Engineer: The target is an immunity protein 30 domain-containing protein from an unclassified Streptomyces, possibly just one domain of it.

Its sequence: MDAITAECVVAEFMRQVPGARDVLDDIRERDPGLGDDWERGNAPDLLEFFLSAFSGPVLLPLLQDESATPDDLEPCFRYLEGLCLNEETYFRSSVEFGILEQFLESREMVLRAYARSLPKTRERVTGMLSQYPDTYAGIRGDLDSVDGV

The starting minibinder: EEFFRARRGVREERREPYKELERVYFERRREVREFGEDNDIDPEEVEELLDEIDEAFEEELREIRQ

In silico complex, binder last:
């Protein structure tokens, strides 16, 4: 799996994530200039793109949806893995704040996201959590159990 | 639990500081690139200046995360 670049981030979103077209259509209705730029594959403001198009309207709702299956989540986590492979400073921080930090909505969300995550994403989530040593220690047993699967 | 509820509030408060840091970061990188082109600076020296800007960005991020 190749790292997703800033130039490809929107195109890969549309290719990999079900419902991406519907989300971009909604954005274009509310902000036509912005949505058109993103649909043309222009490099967006990464933090705003992740919050407004991916984590907010797609990923977090699926993680909170009790009826969503692992297969429903799998395309999102494939896309996220490609994002996490990009180590460029700005891109890395935009993924962390725009997507990974959003999992801290709840303990349950972090664990569900970790369970669906591919290897690089799991590494990034663990790295994020390790910055909070007491919390990490309290959740580590559950994370280790997921790794055994 | 208390961490996750507290963290939720902090995440929203961090959005504006992060956006300001991002704006400054790109402005500084743009200025360095323009200076290098305008003065025919060695590309390797320009890259070193950009690396310093990246390091400053990461330092400021650590402060925001606190």
């Amino acid at each position: 799996m190749d790292a997703i670049t800033a130039e490809c981030v929107v195109a890969e979103f549309m290719r990999q994530v079900p419902g991406a077209r519907d989300v971009l259509d909604d954005i274009r209705e509310r902000d036509p200039g912005l949505g058109d730029d993103w649909e043309r594959g222009n490099a967006p403001d990464l933090l705003e793109f992740f919050l407004s198009a991916f984590s907010g309207p797609v990923l977090l709702p699926l993680l909170q949806d009790e009826s969503a299956t692992p297969d429903d989540l799998e395309p999102c986590f494939r896309y996220l893995e490609g994002l996490c492979l990009n180590e460029e400073t700005y891109f890395r921080s935009s993924v962390e704040f725009g997507i990974l930090e959003q999992f801290l909505e709840s303990r349950e969300m972090v664990l569900r996201a970790y369970a669906r995550s591919l290897p690089k994403t799991r590494e990034r989530v663990t790295g994020m959590l390790s910055q909070y040593p007491d919390t990490y220690a309290g959740i580590r047993g559950d994370l280790d159990s997921v790794d055994g699967v | 639990e208390e961490f996750f509820r507290a963290r939720r509030g902090v995440r929203e408060e961090r959005r504006e500081p992060y956006k300001e840091l991002e704006r400054v970061y790109f402005e500084r990188r743009r200025e360095v690139r323009e200076f290098g082109e305008d003065n025919d600076i060695d590309p390797e020296e320009v890259e070193e200046l950009l690396d310093e800007i990246d390091e400053a960005f990461e330092e400021e991020l650590r402060e925001i995360r606190q």

Where is the site?

Analyst: Mostly on helices, around target residues Asp45 to Leu51, Glu88 to Val110 and Gln131 to Ile139. All structures and binding effects here come from computation rather than measurement. Replaced residues are the binder's, and the partners they touch are the target's.

Engineer: The first trial makes two loop replacements, Phe4 to Tyr and Arg5 to Gly. The start has no reliable pose to show their contacts. Is predicted binding up, down or flat?

Analyst: Up, so this becomes the working design. Tyr4 has no lasting contact and Gly5 only grazes Tyr132 and Thr135. That explains little, though glycine may let the loop bend into place.

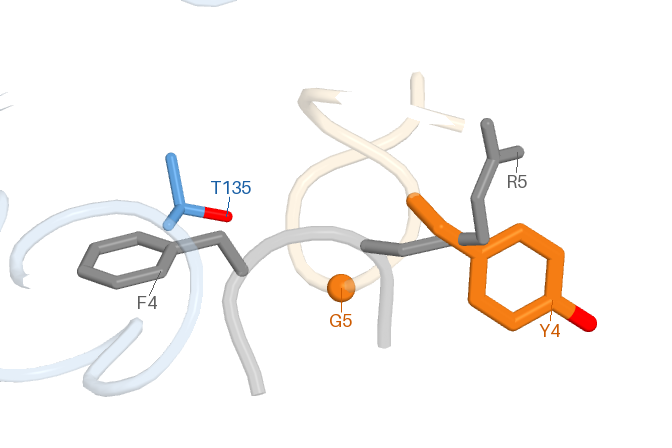
Phe4 to Tyr and Arg5 to Gly near target Thr135, with old side chains gray, new ones orange and target residues blue. The close-ups each come from a single predicted structure, whose polar contacts are dashed; the discussion ignores those that don't recur across predictions.

Engineer: Next, Glu22 to Leu and Glu58 to Arg. Glu22, in the first helix, lies against the like-charged Asp45 and hydrogen-bonds to Tyr90 and the Leu46 and Leu47 backbone. Glu58, in the second, hydrogen-bonds to Thr89. Is predicted binding damaged?

Analyst: It is, severely, and no dependable pose remains. Leucine cannot make Glu22's hydrogen bonds, a plausible cause, though Arg58 may contribute.

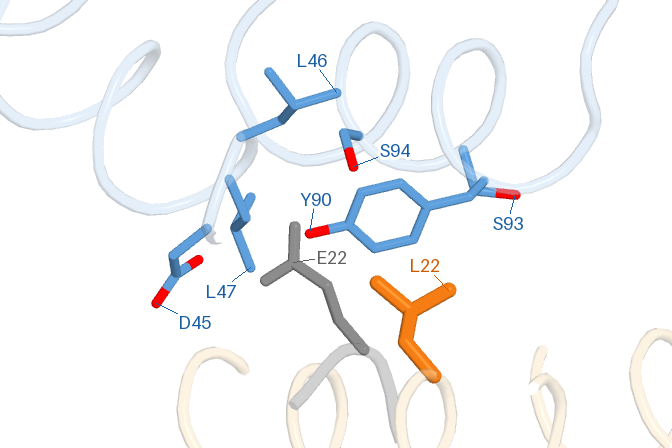
Glu22 to Leu beside target Asp45, Leu46, Leu47 and Tyr90.

Engineer: Take Glu22 to Asp with Phe3 to Val. Phe3, in the loop, rests on Leu104, Val110, Ile139 and their neighbours. Will the target be bound less tightly?

Analyst: Yes, less tightly by prediction, with the pose uncertain. Aspartate may be too short for those backbone hydrogen bonds, but the replacements aren't separated.

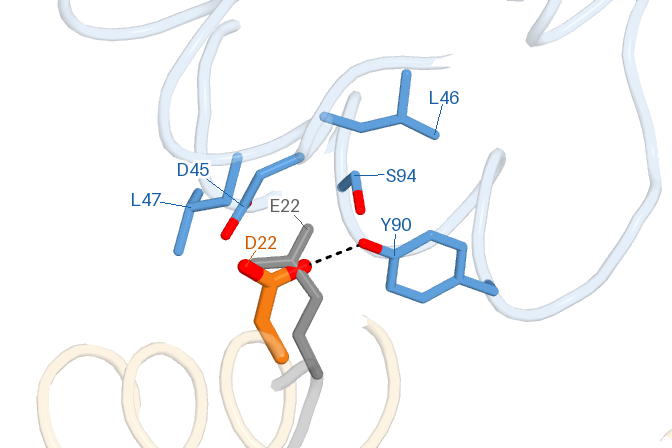
Glu22 to Asp beside target Leu46, Leu47 and Tyr90.

Engineer: Now Arg11 to Phe and Tyr25 to Ile, in the first helix. Arg11 forms a salt bridge with Glu105 and hydrogen-bonds to the Glu101 backbone; Tyr25 leans on Tyr90. Does this variant hold on more tightly?

Analyst: Seemingly not; its predicted grip loosens, and it has no clear placement. Losing either the charge pair or the aromatic contact could be responsible.

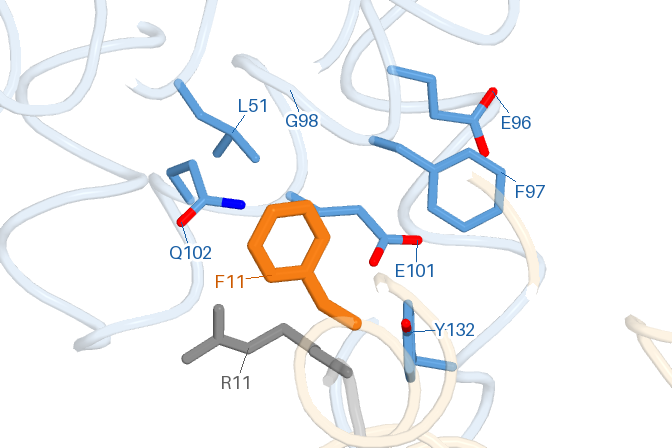
Arg11 to Phe near target Phe97, Glu101 and Tyr132.

Engineer: Consider Phe3 to Gln, Ala6 to His and Arg65 to Asn. Phe3 covers its greasy patch, and Ala6 touches Leu104, Tyr132 and Thr135. Arg65, ending the second helix, pairs with Glu96 near Arg92. Up, down or flat?

Analyst: Down, in the prediction. The binder shifts: Gln3 moves to Tyr132 and Thr135, His6 finds no stable partner, and Asn65 brushes Phe97. Binder Arg11 loses its salt bridge. A more polar loop probably suits that patch poorly.

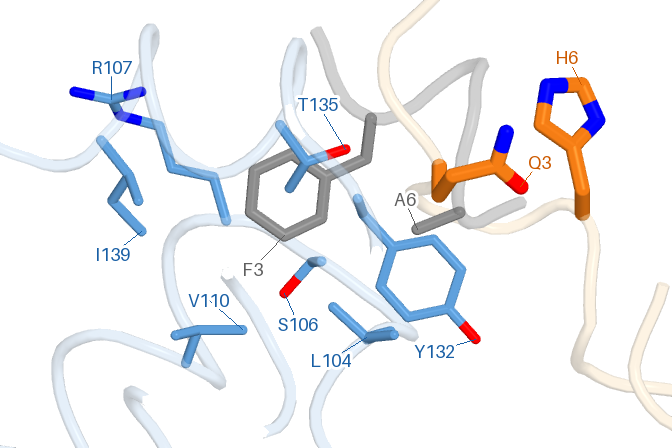
Phe3 to Gln and Ala6 to His near target Leu104, Val110, Tyr132 and Ile139.

Engineer: Do Glu1 to Ser and Lys19 to Arg harm binding? Glu1 has no regular partner, and Lys19, in the first helix, lies on Leu47.

Analyst: They don't; predicted binding improves, and both are carried forward. Arg19 keeps Leu47 and adds a salt bridge with Glu48, probably helped by its longer reach. Ser1 remains unengaged, though its share isn't isolated.

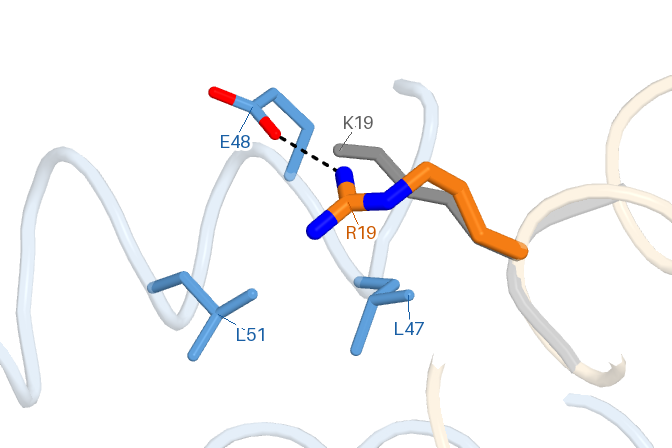
Lys19 to Arg beside target Leu47, Glu48 and Leu51.

Engineer: Next come Phe3 to Val, Phe26 to Leu and Arg65 to Val. Phe3 still covers its patch, Phe26 sits on Asp45 and Tyr90, and Arg65 engages Glu96 and Gln131. Is the target held less tightly?

Analyst: No, more tightly in the model, and all three join the working design. Val3 touches Leu104, Tyr132 and Thr135, while binder Tyr4 takes over Ser106 and Arg107 and shares Leu104. Leu26 keeps its partners, and Val65 meets Phe97. Nonpolar packing may be improving. Since Val3 is accommodated here, Asp22 looks the likelier culprit in their earlier pairing.

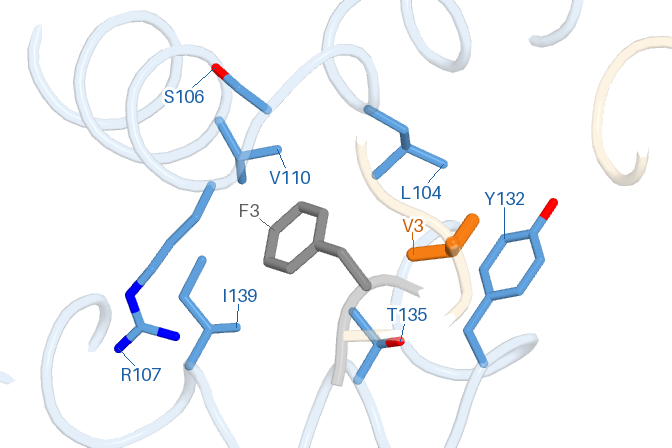
Phe3 to Val near target Leu104, Tyr132 and Thr135.

Engineer: Try Tyr25 to Asp and Leu26 to Arg. Both old residues touch Tyr90, and Leu26 also touches Asp45. Is the hold tighter?

Analyst: Seemingly not; the modelled grip loosens greatly, leaving no trustworthy pose. Charged groups probably make poor cover for the Tyr90 ring.

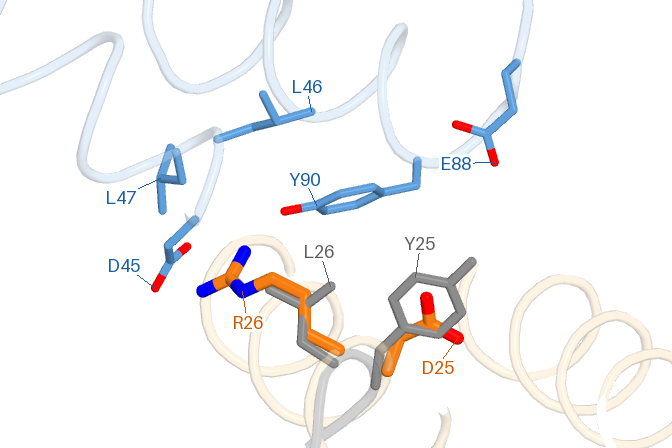
Tyr25 to Asp and Leu26 to Arg near target Asp45 and Tyr90.

Engineer: How about Arg19 to Leu, Leu26 to Gln and Phe57 to Ala? Arg19 pairs with Glu48, Leu26 meets Asp45 and Tyr90, and Phe57, in the second helix, rests on Thr89 and Tyr90. Up, down or flat?

Analyst: Far down, as computed, with no settled pose. A salt bridge and nonpolar bulk around Tyr90 are removed together, so the blame can't be divided.

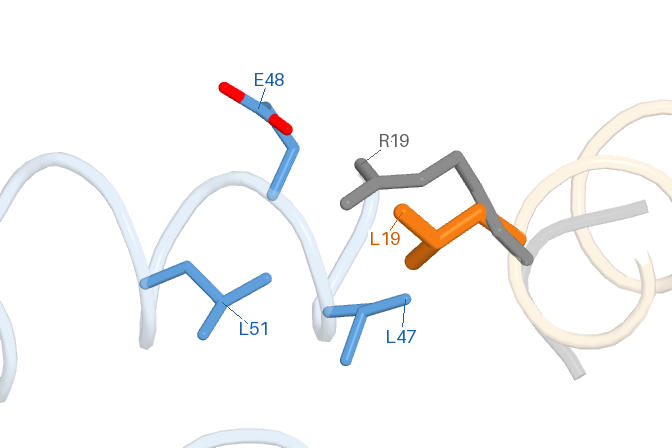
Arg19 to Leu near target Leu47, Glu48 and Leu51.

Engineer: Assess whether Arg19 to His, Glu22 to Phe and Glu58 to Asn damage binding. The old residues engage Glu48, the Leu46 and Leu47 backbone, and Thr89, respectively.

Analyst: They do; predicted binding suffers badly and the binder moves. His19 scarcely reaches Glu48, Phe22 lies on Pro44, Asp45 and Tyr90 without hydrogen bonds, and Asn58 switches to Ser93. The new packing apparently can't replace the polar anchors.

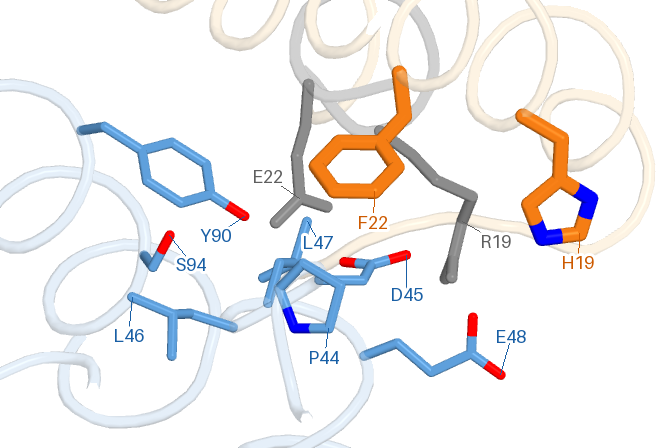
Glu22 to Phe and Arg19 to His near target Pro44, Asp45, Glu48 and Tyr90.

Engineer: In the first helix, take Arg14 to Met and Tyr18 to Gln. Arg14 pairs with Glu101, rests on Phe97, and hydrogen-bonds to Gln131 and Tyr132. Tyr18 sits among Leu47, Ser93 and Phe97, hydrogen-bonding to Ser94 and the Tyr90 backbone. Will binding be less tight?

Analyst: Yes, far less tight by prediction. The pose changes, Met14 disengages, and Gln18 touches Leu47 and bonds to Asp45. Each old residue combines packing with polar bonds, which the replacements seem unable to reproduce.

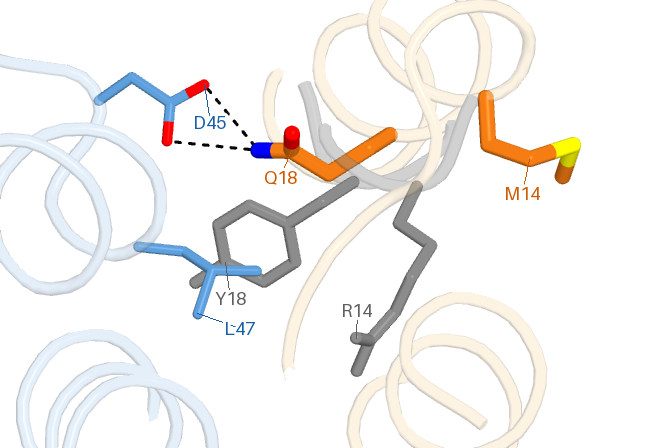
Tyr18 to Gln and Arg14 to Met, with target Asp45 and Leu47.

Engineer: And Glu22 to Lys with Tyr25 to Asn? Both old residues touch Tyr90, and Glu22 also holds the nearby backbone. Does the variant grip harder?

Analyst: Apparently not; its computed grip is much looser. Lys22 merely touches Tyr90, Asn25 loses contact, and binder Tyr18 gives up its backbone hydrogen bonds. Lysine might seem suited to Asp45, but it cannot accept hydrogen bonds from backbone amides.

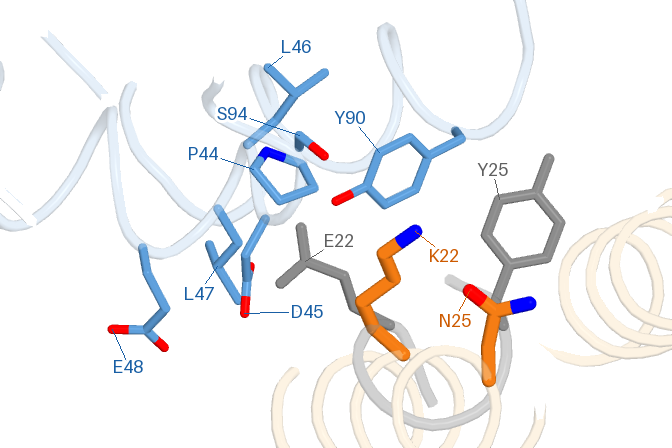
Glu22 to Lys and Tyr25 to Asn near target Asp45, Leu46, Leu47 and Tyr90.

Engineer: Now Arg14 to Lys and Phe57 to Trp. Arg14 links Glu101, Gln131 and Tyr132; Phe57 covers Thr89 and Tyr90. Up, down or flat?

Analyst: Sharply down, in the model. Lys14 finds no lasting partner, Trp57 touches Tyr90 and bonds to Ser93, and binder Tyr18 loses its hydrogen bonds. Charge alone may not replace arginine's branched tip, or the larger ring may unseat Tyr18.

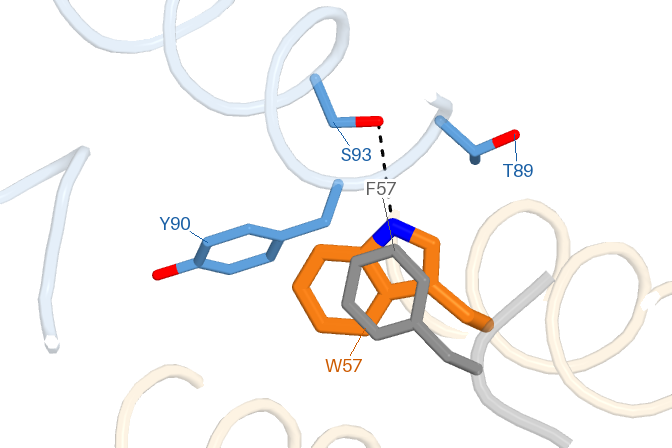
Phe57 to Trp beside target Thr89, Tyr90 and Ser93.

Engineer: Does Glu22 to Leu, this time with Glu58 to Ser, hurt binding? These glutamates still bond to the Leu46 and Leu47 backbone and to Thr89, respectively.

Analyst: It does; predicted binding suffers. Leu22 nestles against Leu47 and Tyr90, Ser58 only skims Thr89, and binder Tyr18 loses hydrogen bonds to Tyr90 and Ser94. Again, packing at position 22 seems a poor substitute for glutamate's bonds.

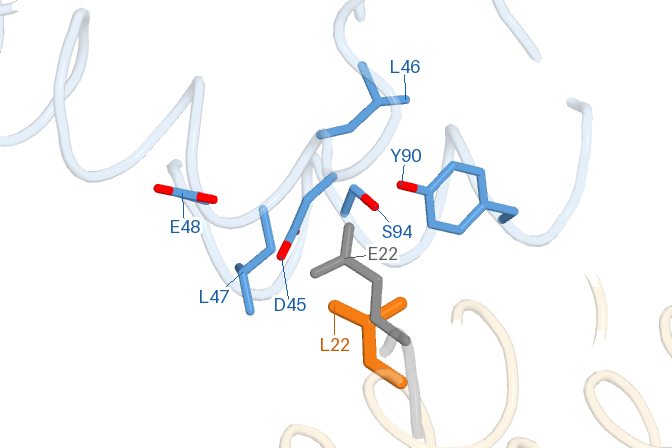
Glu22 to Leu beside target Leu46, Leu47, Tyr90 and Ser94.

Engineer: In the loop, try Val3 to Phe and Tyr4 to Phe. Both touch Leu104 and Thr135; Val3 also meets Tyr132, and Tyr4 meets Ser106 and Arg107. Is the target bound less tightly?

Analyst: No, about equally tightly as predicted, so the working design stays. Phe4 extends to Val110 and Ile139, Phe3 moves to Asp134 and Thr135, and binder Gly5 loses a backbone bond to Glu105. Gains and losses may cancel, and Tyr4's hydroxyl seems dispensable.

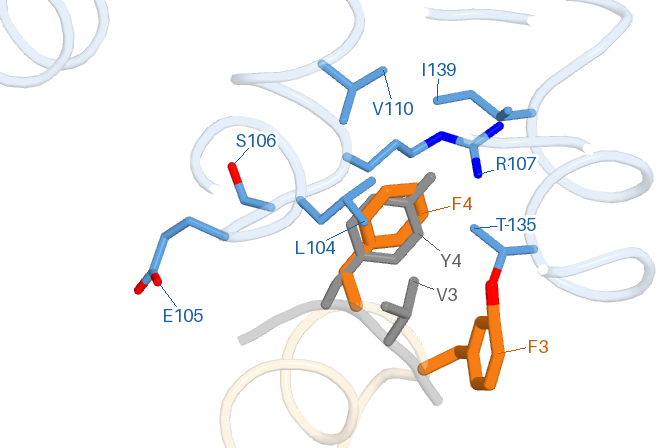
Val3 to Phe and Tyr4 to Phe near target Leu104, Val110, Thr135 and Ile139.

Engineer: Next, Arg11 to Ile and Glu58 to His. Arg11 engages Leu104 and Glu105, and Glu58 bonds to Thr89. Does this hold on more tightly?

Analyst: Seemingly not; the expected grip stays similar, and neither is kept. The binder repositions, with Ile11 on Leu51, Leu60 and Gln102, and His58 on Ser93 and Phe97. New packing may offset the lost bonds, so neither old residue appears indispensable.

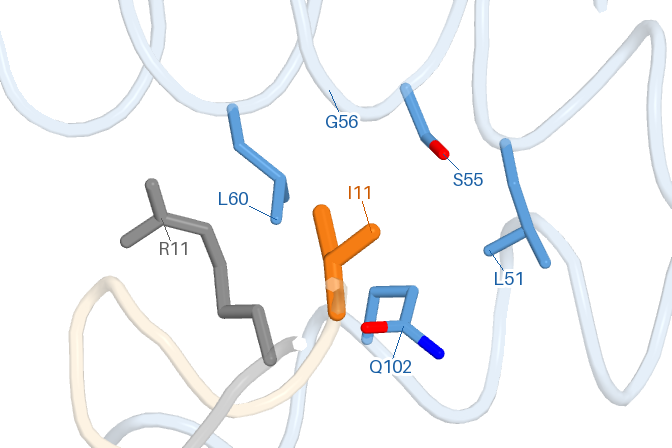
Arg11 to Ile near target Leu51, Leu60 and Gln102.

Engineer: Take Arg14 to Asn and Leu26 to Phe. Arg14 has its network around Glu101, and Leu26 touches Asp45 and Tyr90. Up, down or flat?

Analyst: Down, by prediction. The binder shifts, Asn14 has no stable contact, and Phe26 keeps only Tyr90. Binder Arg8 picks up Glu101, apparently without compensating fully. Phe26 appears in earlier working designs, so losing Arg14 is the stronger suspect.

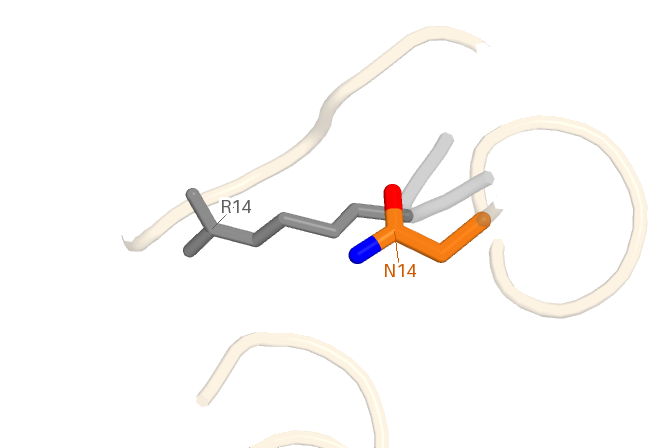
Arg14 to Asn, with no target residue near enough to be drawn.

Engineer: Are Phe57 to Ser and Val65 to Tyr damaging? Phe57 rests on Thr89 and Tyr90, and Val65 on Phe97.

Analyst: They are; predicted binding falls steeply and the pose becomes unreliable. As with alanine, a small residue at 57 probably leaves Tyr90 underpacked, though Tyr65 could also interfere.

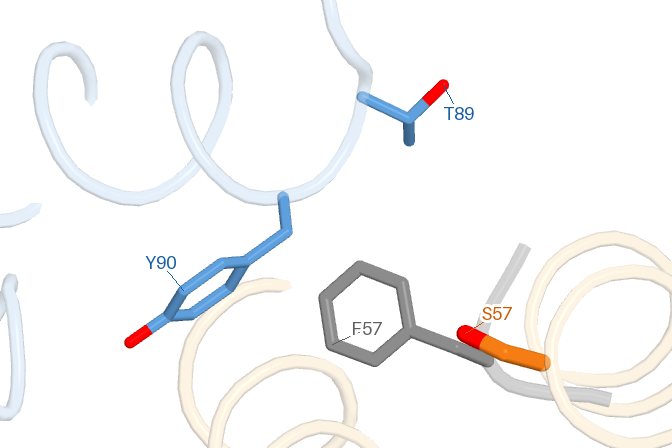
Phe57 to Ser beside target Thr89 and Tyr90.

Engineer: Consider Arg15 to Leu and Glu20 to Ala, in the first helix. Arg15 hydrogen-bonds to Gln102, while Glu20 has no consistent partner. Will binding be less tight?

Analyst: No, tighter in the prediction, and both are kept. Leu15 settles on Leu47 and Leu51, a hydrophobic match that probably outweighs the hydrogen bond. Ala20 stays clear of the target but could help by favoring the helix.

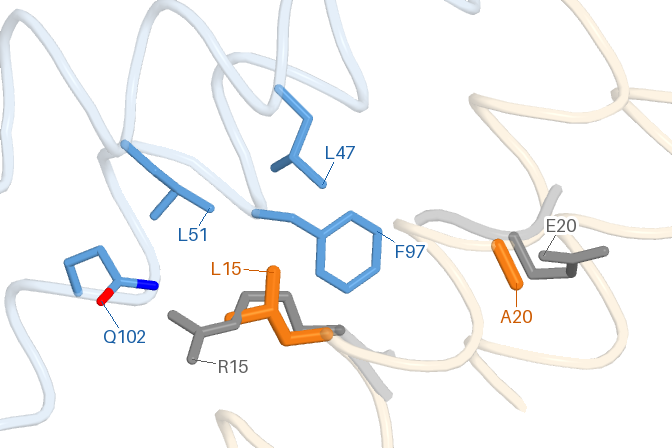
Arg15 to Leu and Glu20 to Ala, with target Leu47, Leu51, Phe97 and Gln102.

Engineer: Which design is best overall?

Analyst: That last one, with a confidently modelled interface and far better predicted binding than the start. It carries Ser1, Val3, Tyr4, Gly5, Leu15, Arg19, Ala20, Leu26 and Val65.

Its sequence: SEVYGARRGVREERLEPYRALERVYLERRREVREFGEDNDIDPEEVEELLDEIDEAFEEELREIVQ

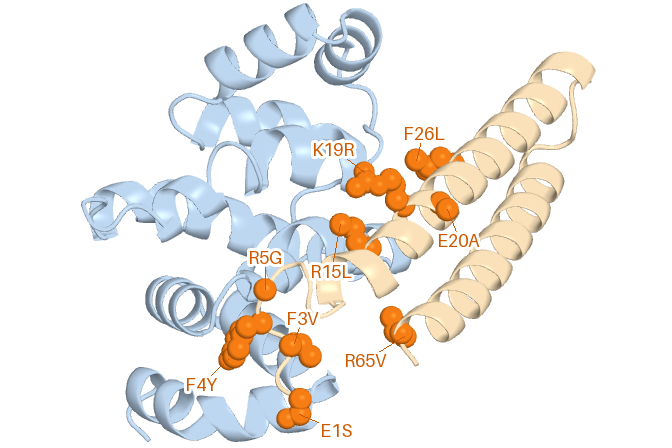
The whole final complex, with the target pale blue, the binder pale orange and side chains that differ from the start as orange spheres.

Engineer: So what does this target want from a binder?

Analyst: The predictions favor polar anchors surrounded by nonpolar packing, though replacements always come in groups, so single-position preferences are inferred. On the binder's first helix, they favor Arg14 at target Glu101, Tyr18 at Ser94, Arg19 at Glu48, and Glu22 at the Leu46 and Leu47 backbone. Binder Leu15 suits target Leu47 and Leu51, while Tyr25, Leu26 and Phe57 enclose target Tyr90, and Val65 meets Phe97. In the binder's loop, they favor a nonpolar residue at 3, an aromatic at 4, and Gly5, whose backbone bonds to target Leu104 and Glu105. Binder positions 11 and 58 seem more adaptable.

They argue against charged or small polar residues at 25 and 26, shrinking Phe57, and replacing Arg14 or Glu22, even with residues of the same charge.